The target is a Zingiberales protein annotated as a bifunctional inhibitor/plant lipid transfer protein/seed storage helical domain-containing protein.

Target sequence: MEFLRTAAMAILLLSMTFESGEAVCNMTQEGFDACKPSVTPPNPPPPSAACCKALANADLPCLCSYKNSPLLPALGIDPGLAMTLPPKCNLKLPANC

Starting nanobody binder, numbered sequentially like the target: DVQLVESGGGSVQAGGSLRLSCAASGKTFRLFLYGWFRQAPGKEREGVAAGMSFFAPTYYADSVKGRFTVSLDNAENTVYLQMNSLKPEDTALYYCAADLPPRGGRRPGDPKFYWGQGTQVTVSS

Folding the sequences together gives this model.
């Protein structure tokens, strides 16, 4: 079942690229959902494998451009926790982040 | 540039309902992050409701959960806030806010965050 979900996500991403590449920072809904618990206080768990995979495929500088959005706290996202997430997945945080 | 224009504010008795609308300029823009904030006199501005354009789940302040519903009409780039069971504590200036995705990927100068000018909601007891 996980392989089928992964294939479905890949198909959805391809469909979005055929729609003029409107994928936001190369992240799917599943990727955002997988990472959300790890950026939401209190007591965020470590990022899941699904979250880290999504971040590895994401355009991190693009995501970083939202770091100061007032909408992040309104979405239940702690900007400080969000900035710690890529290193927890062994990914480099972009220099301008 | 993008402009956000709120409408639908006004005065209502407690227990009543109002529907706020926030129209984004131009059909060439798609919203990514969107939401509503409010500010009562003498208080700090607070987030009320928010969502992301590709995702079904929306998020609410505890004080409005179950009473308010935020939604986005992607075809018209219009954000709505349905406010039911209004209380005097909901009296505030309500602001629409949005972030757009960068066009053609990431650019210097970024996604732009936009505020509307606000619409007043007054709930009398």
């Amino acid at each position: 079942m996980e392989f089928l979900r992964t294939a479905a996500m890949a198909i959805l991403l391809l469909s979005m690229t055929f729609e003029s590449g409107e994928a936001v920072c190369n992240m799917t809904q599943e990727g955002f959902d997988a990472c959300k618990p790890s950026v939401t206080p209190p007591n965020p768990p470590p990022p899941s494998a699904a979250c880290c995979k999504a971040l590895a495929n994401a355009d991190l500088p693009c995501l970083c451009s939202y770091k100061n959005s007032p909408l992040l706290p309104a979405l239940g996202i702690d900007p400080g926790l969000a900035m710690t997430l890529p290193p927890k997945c062994n990914l480099k945080l972009p220099a301008n982040c | 540039d993008v402009q956000l224009v709120e409408s639908g504010g006004g005065s209502v008795q407690a227990g009543g309902s109002l529907r706020l609308s926030c129209a984004a300029s131009g059909k060439t823009f798609r919203l990514f992050l969107y939401g509503w904030f409010r500010q009562a006199p003498g208080k700090e501005r607070e987030g009320v409701a928010a969502g992301m354009s590709f995702f079904a789940p929306t998020y609410y302040a505890d004080s409005v959960k179950g009473r308010f519903t935020v939604s986005l009409d992607n075809a018209e780039n219009t954000v709505y806030l349905q406010m039911n069971s209004l209380k005097p504590e909901d009296t505030a200036l309500y602001y629409c806010a949005a972030d757009l995705p960068p066009r053609g990927g990431r650019r210097p100068g970024d996604p732009k965050f936009y505020w509307g000018q606000g619409t007043q909601v007054t709930v009398s007891s």

All structures and outcomes here are computed predictions, not verified by measurement.

Problem: Do you estimate that F54Y/A97S strengthens, weakens or preserves binding?

Solution: Strengthens it, by this estimate, so this design becomes the reference that later steps build on. In the binder, CDR2 residue 54 still rests on target Val24 and CDR3 residue 97 on target Leu71, each now carrying a hydroxyl. Elsewhere, binder Lys112 gains a hydrogen bond to target Ser65, and binder Pro102 reaches target Val24. Neither substitution can be credited alone.

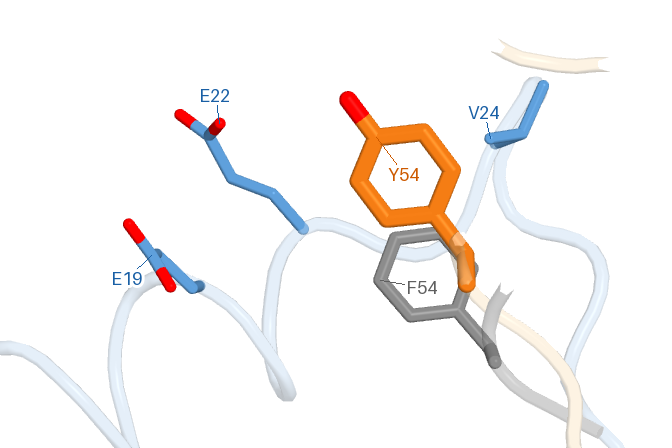
F54Y near target Glu19, Glu22 and Val24, with the old side chain gray, the new one orange and the target's residues blue. Dashes in these pictures mark polar contacts in a single prediction; the discussion ignores those that don't recur across predictions.

Problem: Would F32D/F113D leave the binder binding any differently from the reference?

Solution: Yes, more weakly, the prediction says. In CDR1, binder Asp32 keeps the phenylalanine's contacts with target Val24 and Tyr66 and adds a hydrogen bond to the latter. In CDR3, binder Phe113 lies across target Tyr66, Asn68, Ser69 and Pro70, whereas aspartate finds no stable partner. One hydrogen bond probably cannot repay the loss of two rings.

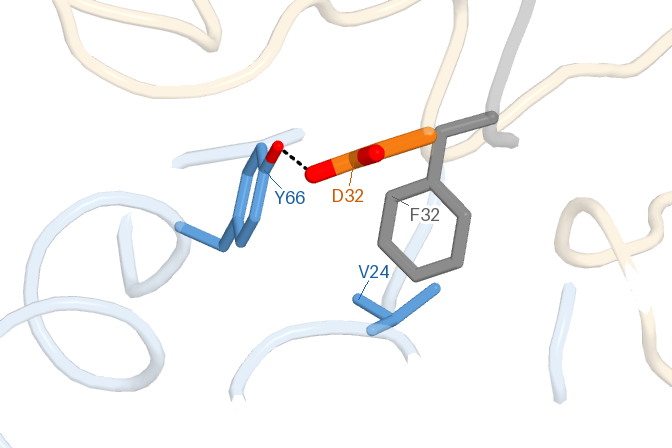
F32D beside target Val24 and Tyr66.

Problem: What does D99W do to the binder's affinity?

Solution: It lowers predicted affinity sharply. In the reference, Asp99 of the binder's CDR3 sits against target Tyr66 and hydrogen-bonds to target Ser69. Tryptophan is far bulkier and cannot accept that bond as a carboxylate does. The variant cannot be placed reliably on the target, so this explanation is an inference.

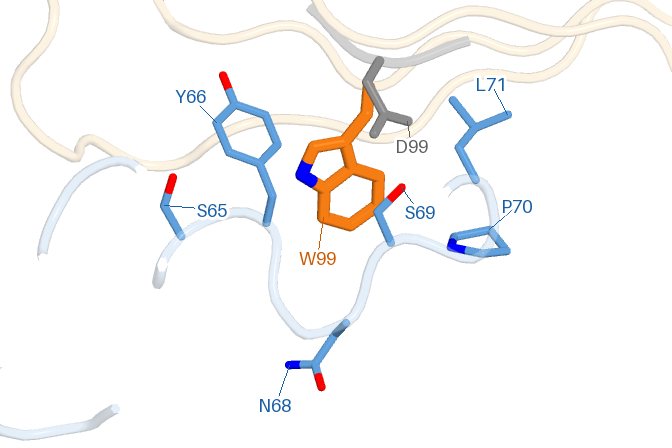
D99W among target Ser65, Tyr66, Asn68, Ser69, Pro70 and Leu71.

Problem: Determine whether binding rises after P108G.

Solution: No, it is predicted to fall. Neither proline nor glycine at this CDR3 position holds a lasting contact with the target. Yet binder Leu100 loses its backbone hydrogen bond to target Tyr66, and binder Pro102 leaves target Val24 and Cys62, although other contacts form. Proline restricts a backbone and glycine frees it, so Pro108 may help shape the loop.

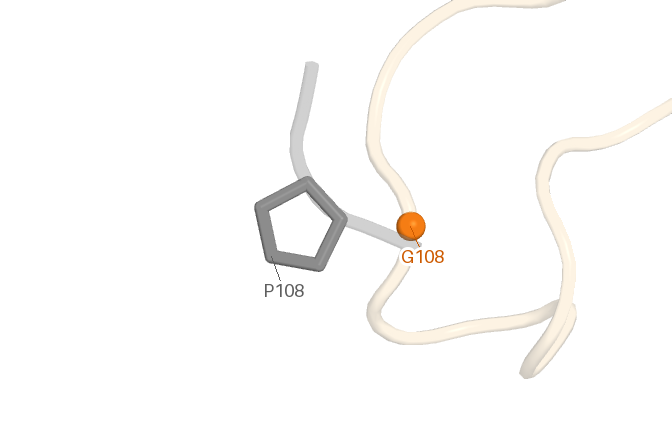
P108G, with the old binder laid onto the new pose and no target residue close enough to draw.

Problem: What is your best estimate for L33N: stronger, weaker or unchanged binding?

Solution: Much weaker, by this estimate. Leu33, in the binder's CDR1, nestles against Leu71 and Leu75 on a target helix. With asparagine, no dependable arrangement of the complex emerges. An amide is similar in size but needs hydrogen-bond partners, which two leucine side chains cannot offer, so polarity is the likely cause.

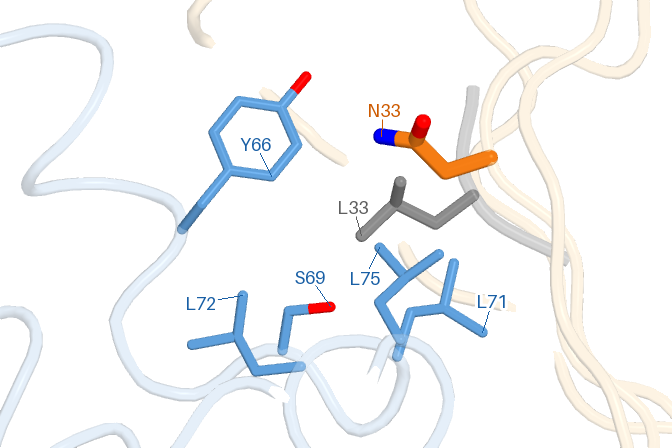
L33N near target Tyr66, Ser69, Leu71, Leu72 and Leu75.

Problem: Would binding differ from the reference with D99I?

Solution: Yes, it is expected to be far weaker. Isoleucine has no side-chain group to replace binder Asp99's hydrogen bond to target Ser69, and the binder's position again becomes uncertain. Since isoleucine is much smaller than tryptophan, bulk alone is unlikely to explain both results.

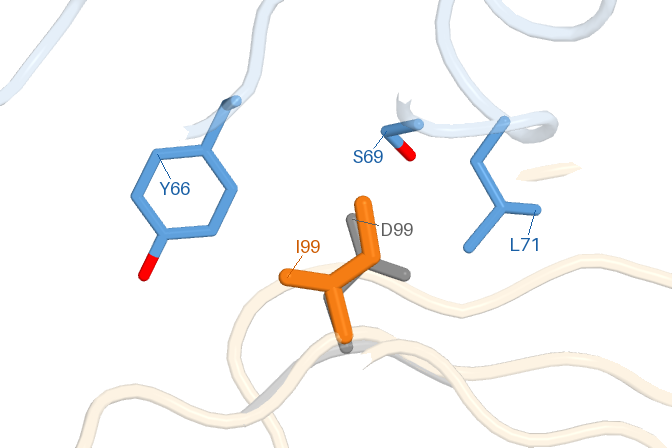
D99I laid onto the earlier design's pose, near target Tyr66, Ser69 and Leu71.

Problem: How does D110G/P111A affect affinity?

Solution: It lowers computed affinity greatly. Neither original CDR3 residue touches the target consistently. Now binder Gly110 grazes target Ser65, while binder Ala111 contacts target Ser65 and Tyr66 and makes a backbone hydrogen bond to the serine. However, the backbone bonds from binder Ala56 to target Gln29 and binder Leu100 to target Tyr66 disappear. A looser loop may be gaining local contacts at the expense of the wider fit.

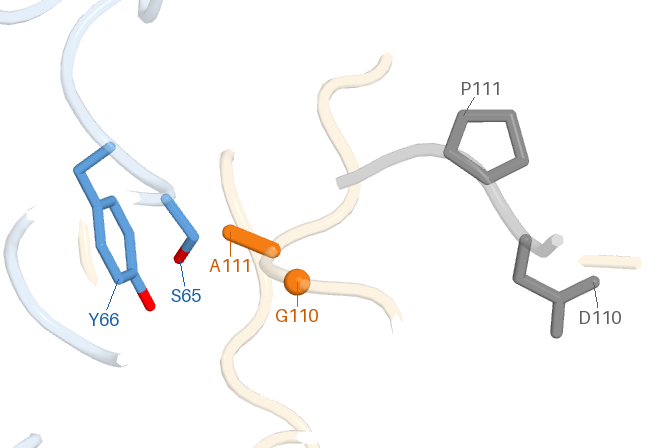
D110G/P111A near target Ser65 and Tyr66, with the old binder laid onto the new pose.

Problem: Determine whether F113W increases binding.

Solution: No, predicted binding falls steeply. Binder Trp113 still covers target Asn68, Ser69 and Pro70 but loses the phenylalanine's contact with target Tyr66. Farther away, binder Leu33 parts from target Leu75, and binder Ala56 loses its bond to target Gln29. The larger ring may disturb how the whole binder sits.

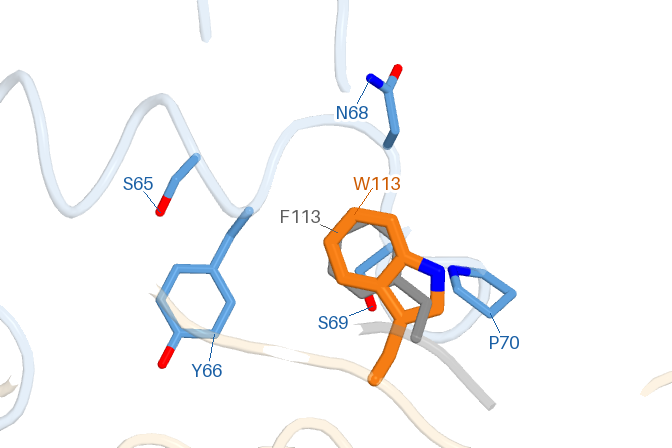
F113W beside target Ser65, Tyr66, Asn68, Ser69 and Pro70.

Problem: Would you expect F32L/G35V to strengthen, weaken or preserve binding?

Solution: Weaken it greatly, by this estimate. In the binder's CDR1, Leu32 loses the ring's hold on target Val24 and Tyr66. Binder Val35 presses on target Leu71 and Ala74, where glycine only brushes Leu71. The binder shifts, and its Ala50, Met52 and Ser97 lose target Ala74, Leu75 and Leu71, respectively. Valine may act as a wedge, though its effect is not isolated.

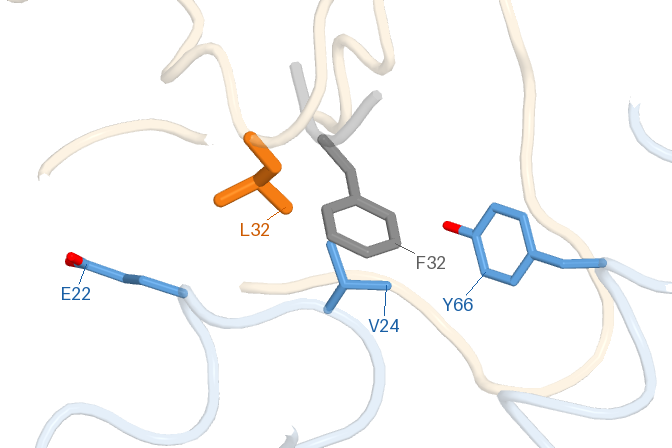
F32L near target Glu22, Val24 and Tyr66.

Problem: Would F113E bind any differently from the reference?

Solution: Yes, more weakly, as modelled. Binder Glu113 retains only target Pro70 from the patch that phenylalanine covers, and binder Lys112 loses its bond to target Ser65. A flexible, charged side chain seems a poor replacement for a flat ring on this uncharged surface.

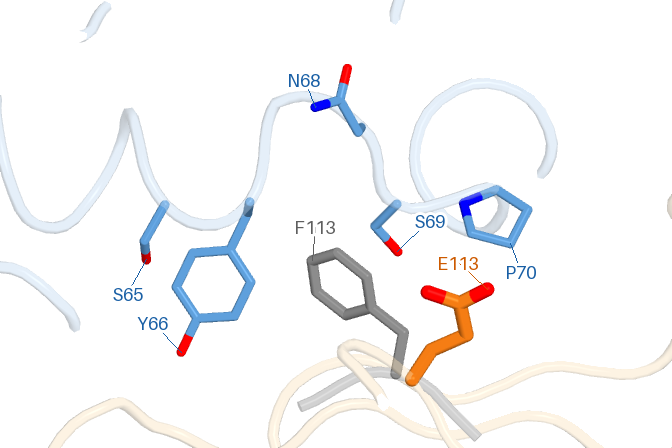
F113E beside target Ser65, Tyr66, Asn68, Ser69 and Pro70.

Problem: What does M52I do to affinity?

Solution: It raises predicted affinity, and this design becomes the reference, keeping F54Y/A97S. In the binder's CDR2, Ile52 touches target Phe32 and Leu75, just as methionine does. The gains come nearby: binder Tyr54 adds a contact with target Ala23 and a hydrogen bond to the backbone of target Val24, and binder Phe55 reaches target Phe32. The stiffer, branched isoleucine plausibly settles the loop while remaining hydrophobic.

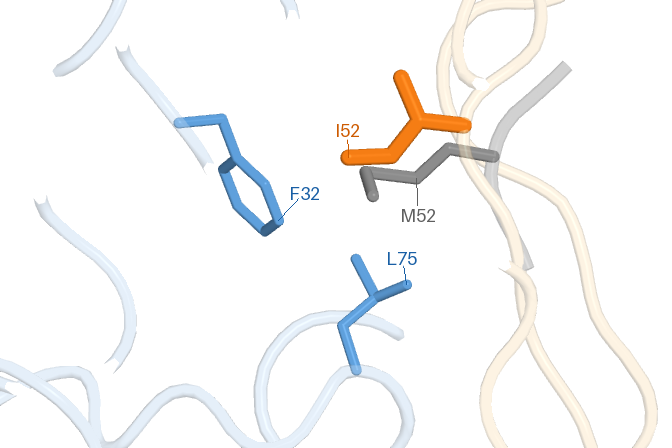
M52I against target Phe32 and Leu75.

Problem: Determine whether binding rises with Y54G/F113Y.

Solution: No, predicted binding stays about flat, and the reference stands. Binder Gly54 gives up the tyrosine's interactions with target Ala23 and Val24 and merely skims target Gln29. Binder Tyr113 keeps target Asn68, Ser69 and Pro70 but loses Tyr66. These losses do not explain the level outcome: both substitutions may be tolerated, or one may offset the other.

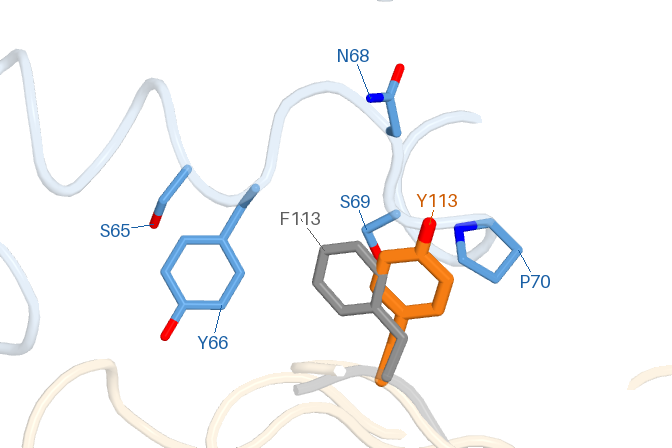
F113Y beside target Ser65, Tyr66, Asn68, Ser69 and Pro70.

Problem: By your estimate, does F32E strengthen, weaken or preserve binding?

Solution: Weakens it, by this estimate. Binder Glu32 still touches target Val24 and Tyr66, but puts a charge where a ring suits those neighbours, which is probably costly. Binder Tyr54 also loses its bond to the target Val24 backbone, and framework Phe37 of the binder leaves target Pro70.

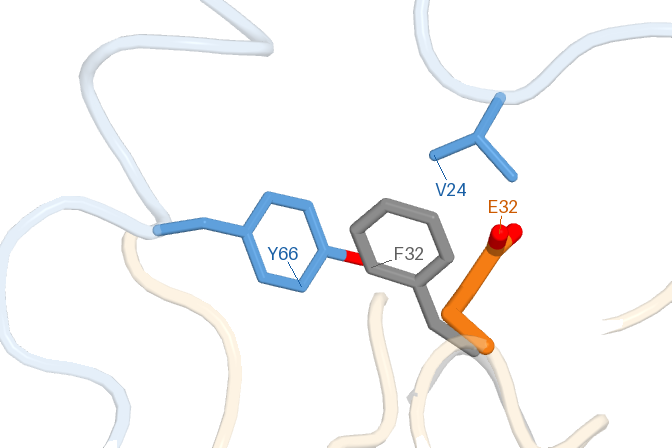
F32E near target Val24 and Tyr66, with the old binder laid onto the new pose.

Problem: Would F32E/Y54G change binding relative to the reference?

Solution: Yes, the binder is predicted to bind more weakly. Its Glu32 touches target Val24 and now hydrogen-bonds to target Tyr66, while its Gly54 makes no steady contact. Binder Leu100 loses its own bond to that tyrosine. As with aspartate, a hydrogen bond from position 32 does not appear to make up for the missing ring.

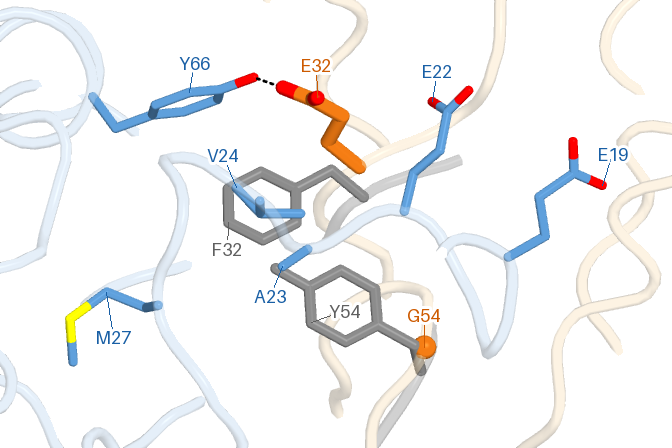
F32E/Y54G near target Glu19, Glu22, Ala23, Val24, Met27 and Tyr66.

Problem: What effect does Y54L/F55N have on affinity?

Solution: It lowers expected affinity substantially. Binder Leu54 only grazes target Glu19 and Gln29. Binder Phe55 spans target Thr28, Gln29 and Phe32, whereas asparagine keeps just Gln29 and bonds to the backbone of target Glu19. Since Tyr54 is removed in an earlier step with little net effect, losing the Phe55 ring is the likelier cause, though this is unproven.

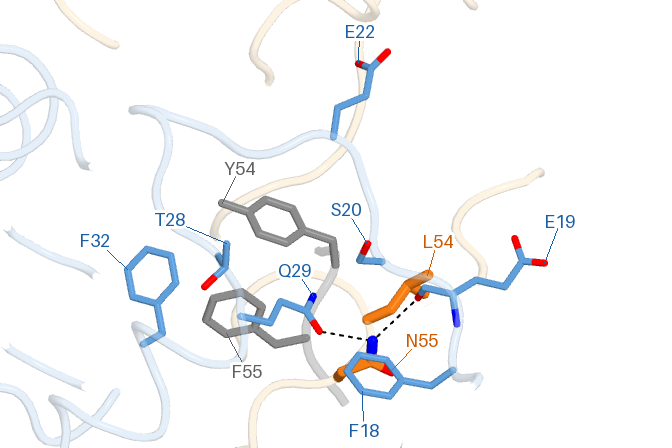
Y54L/F55N near target Glu19, Glu22, Thr28, Gln29 and Phe32.

Problem: Determine whether P111A increases binding.

Solution: No, computed binding falls. Binder Ala111 meets target Ser65 and Tyr66, which the proline does not steadily touch, but binder Tyr54 loses its hold on target Ala23 and Val24. Pro111 may therefore matter for loop shape. The drop is milder than with D110G/P111A, although the reference has changed since then.

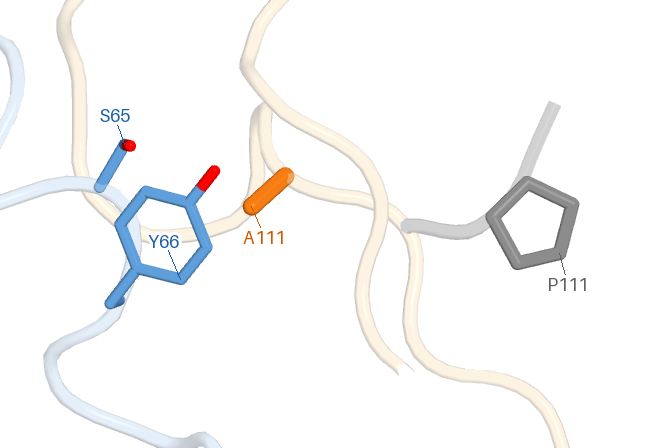
P111A near target Ser65 and Tyr66, with the old binder laid onto the new pose.

Problem: Can you estimate whether I52L/D99E strengthens, weakens or preserves binding?

Solution: Weakens it severely, by this estimate. No trustworthy complex is obtained, so new contacts cannot be read. Leucine moves the branch point of binder Ile52, which faces target Phe32 and Leu75. Glutamate keeps binder Asp99's charge but adds a carbon, perhaps spoiling the bond to target Ser69. That fits the other results at position 99, but leucine may contribute too.

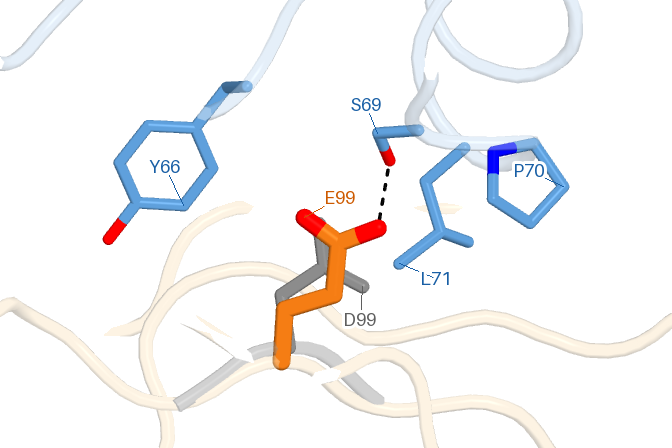
D99E near target Tyr66, Ser69, Pro70 and Leu71.

Problem: Would F55L/P102K bind any differently from the reference?

Solution: Yes, far more weakly, according to the prediction. Binder Leu55 retains target Gln29 and Phe32 but loses Thr28. Binder Pro102 fits against target Val24, Cys62 and Tyr66, while lysine settles on none of them, and binder Lys112 also detaches from target Ser65 and Tyr66. A long, charged chain probably suits this largely nonpolar site poorly, though the two substitutions cannot be separated.

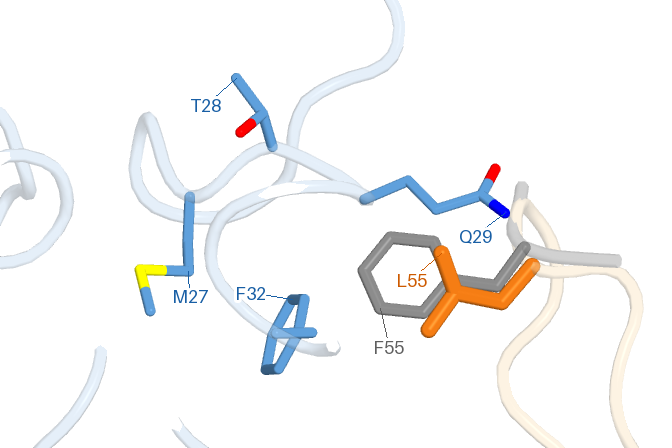
F55L near target Met27, Thr28, Gln29 and Phe32.

The best design overall carries M52I/F54Y/A97S. It is predicted to bind far better than the starting nanobody, with a confidently modelled interface.

Final sequence: DVQLVESGGGSVQAGGSLRLSCAASGKTFRLFLYGWFRQAPGKEREGVAAGISYFAPTYYADSVKGRFTVSLDNAENTVYLQMNSLKPEDTALYYCSADLPPRGGRRPGDPKFYWGQGTQVTVSS

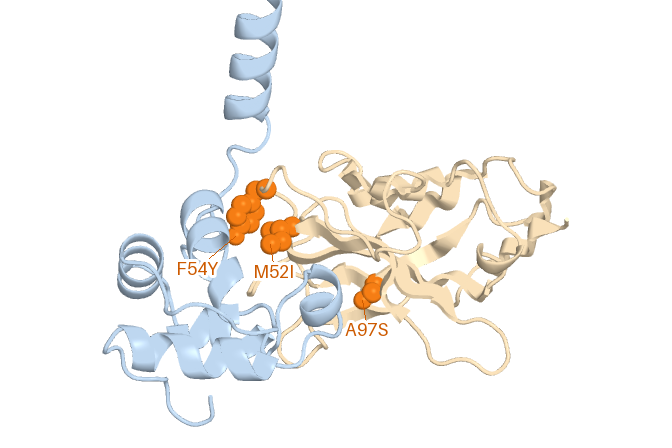
The whole final complex, with the target pale blue, the binder pale orange and the side chains that differ from the start as orange spheres.

For this target, the predictions favor hydrophobic cover on Leu71, Leu75 and Phe32, supplied by binder Leu33, Ile52 and Phe55, with framework Phe37 and Trp115 on target Pro70. Around target Tyr66, they favor a ring at binder position 32, compact Pro102, and phenylalanine or possibly tyrosine at 113. Short, acidic Asp99 appears best suited to target Ser69, supported by hydrogen bonds from the binder's Leu100 backbone to target Tyr66 and its Lys112 to target Ser65. Binder Tyr54 and Ser97 are favored as a pair, though the tyrosine may be dispensable.

The predictions argue against acids at binder positions 32 and 113, a polar residue at 33, tryptophan at 113, replacing Asp99 and, less certainly, added bulk at Gly35. They also favor keeping binder Pro108 and Pro111, which seem to support the interface without steadily touching the target.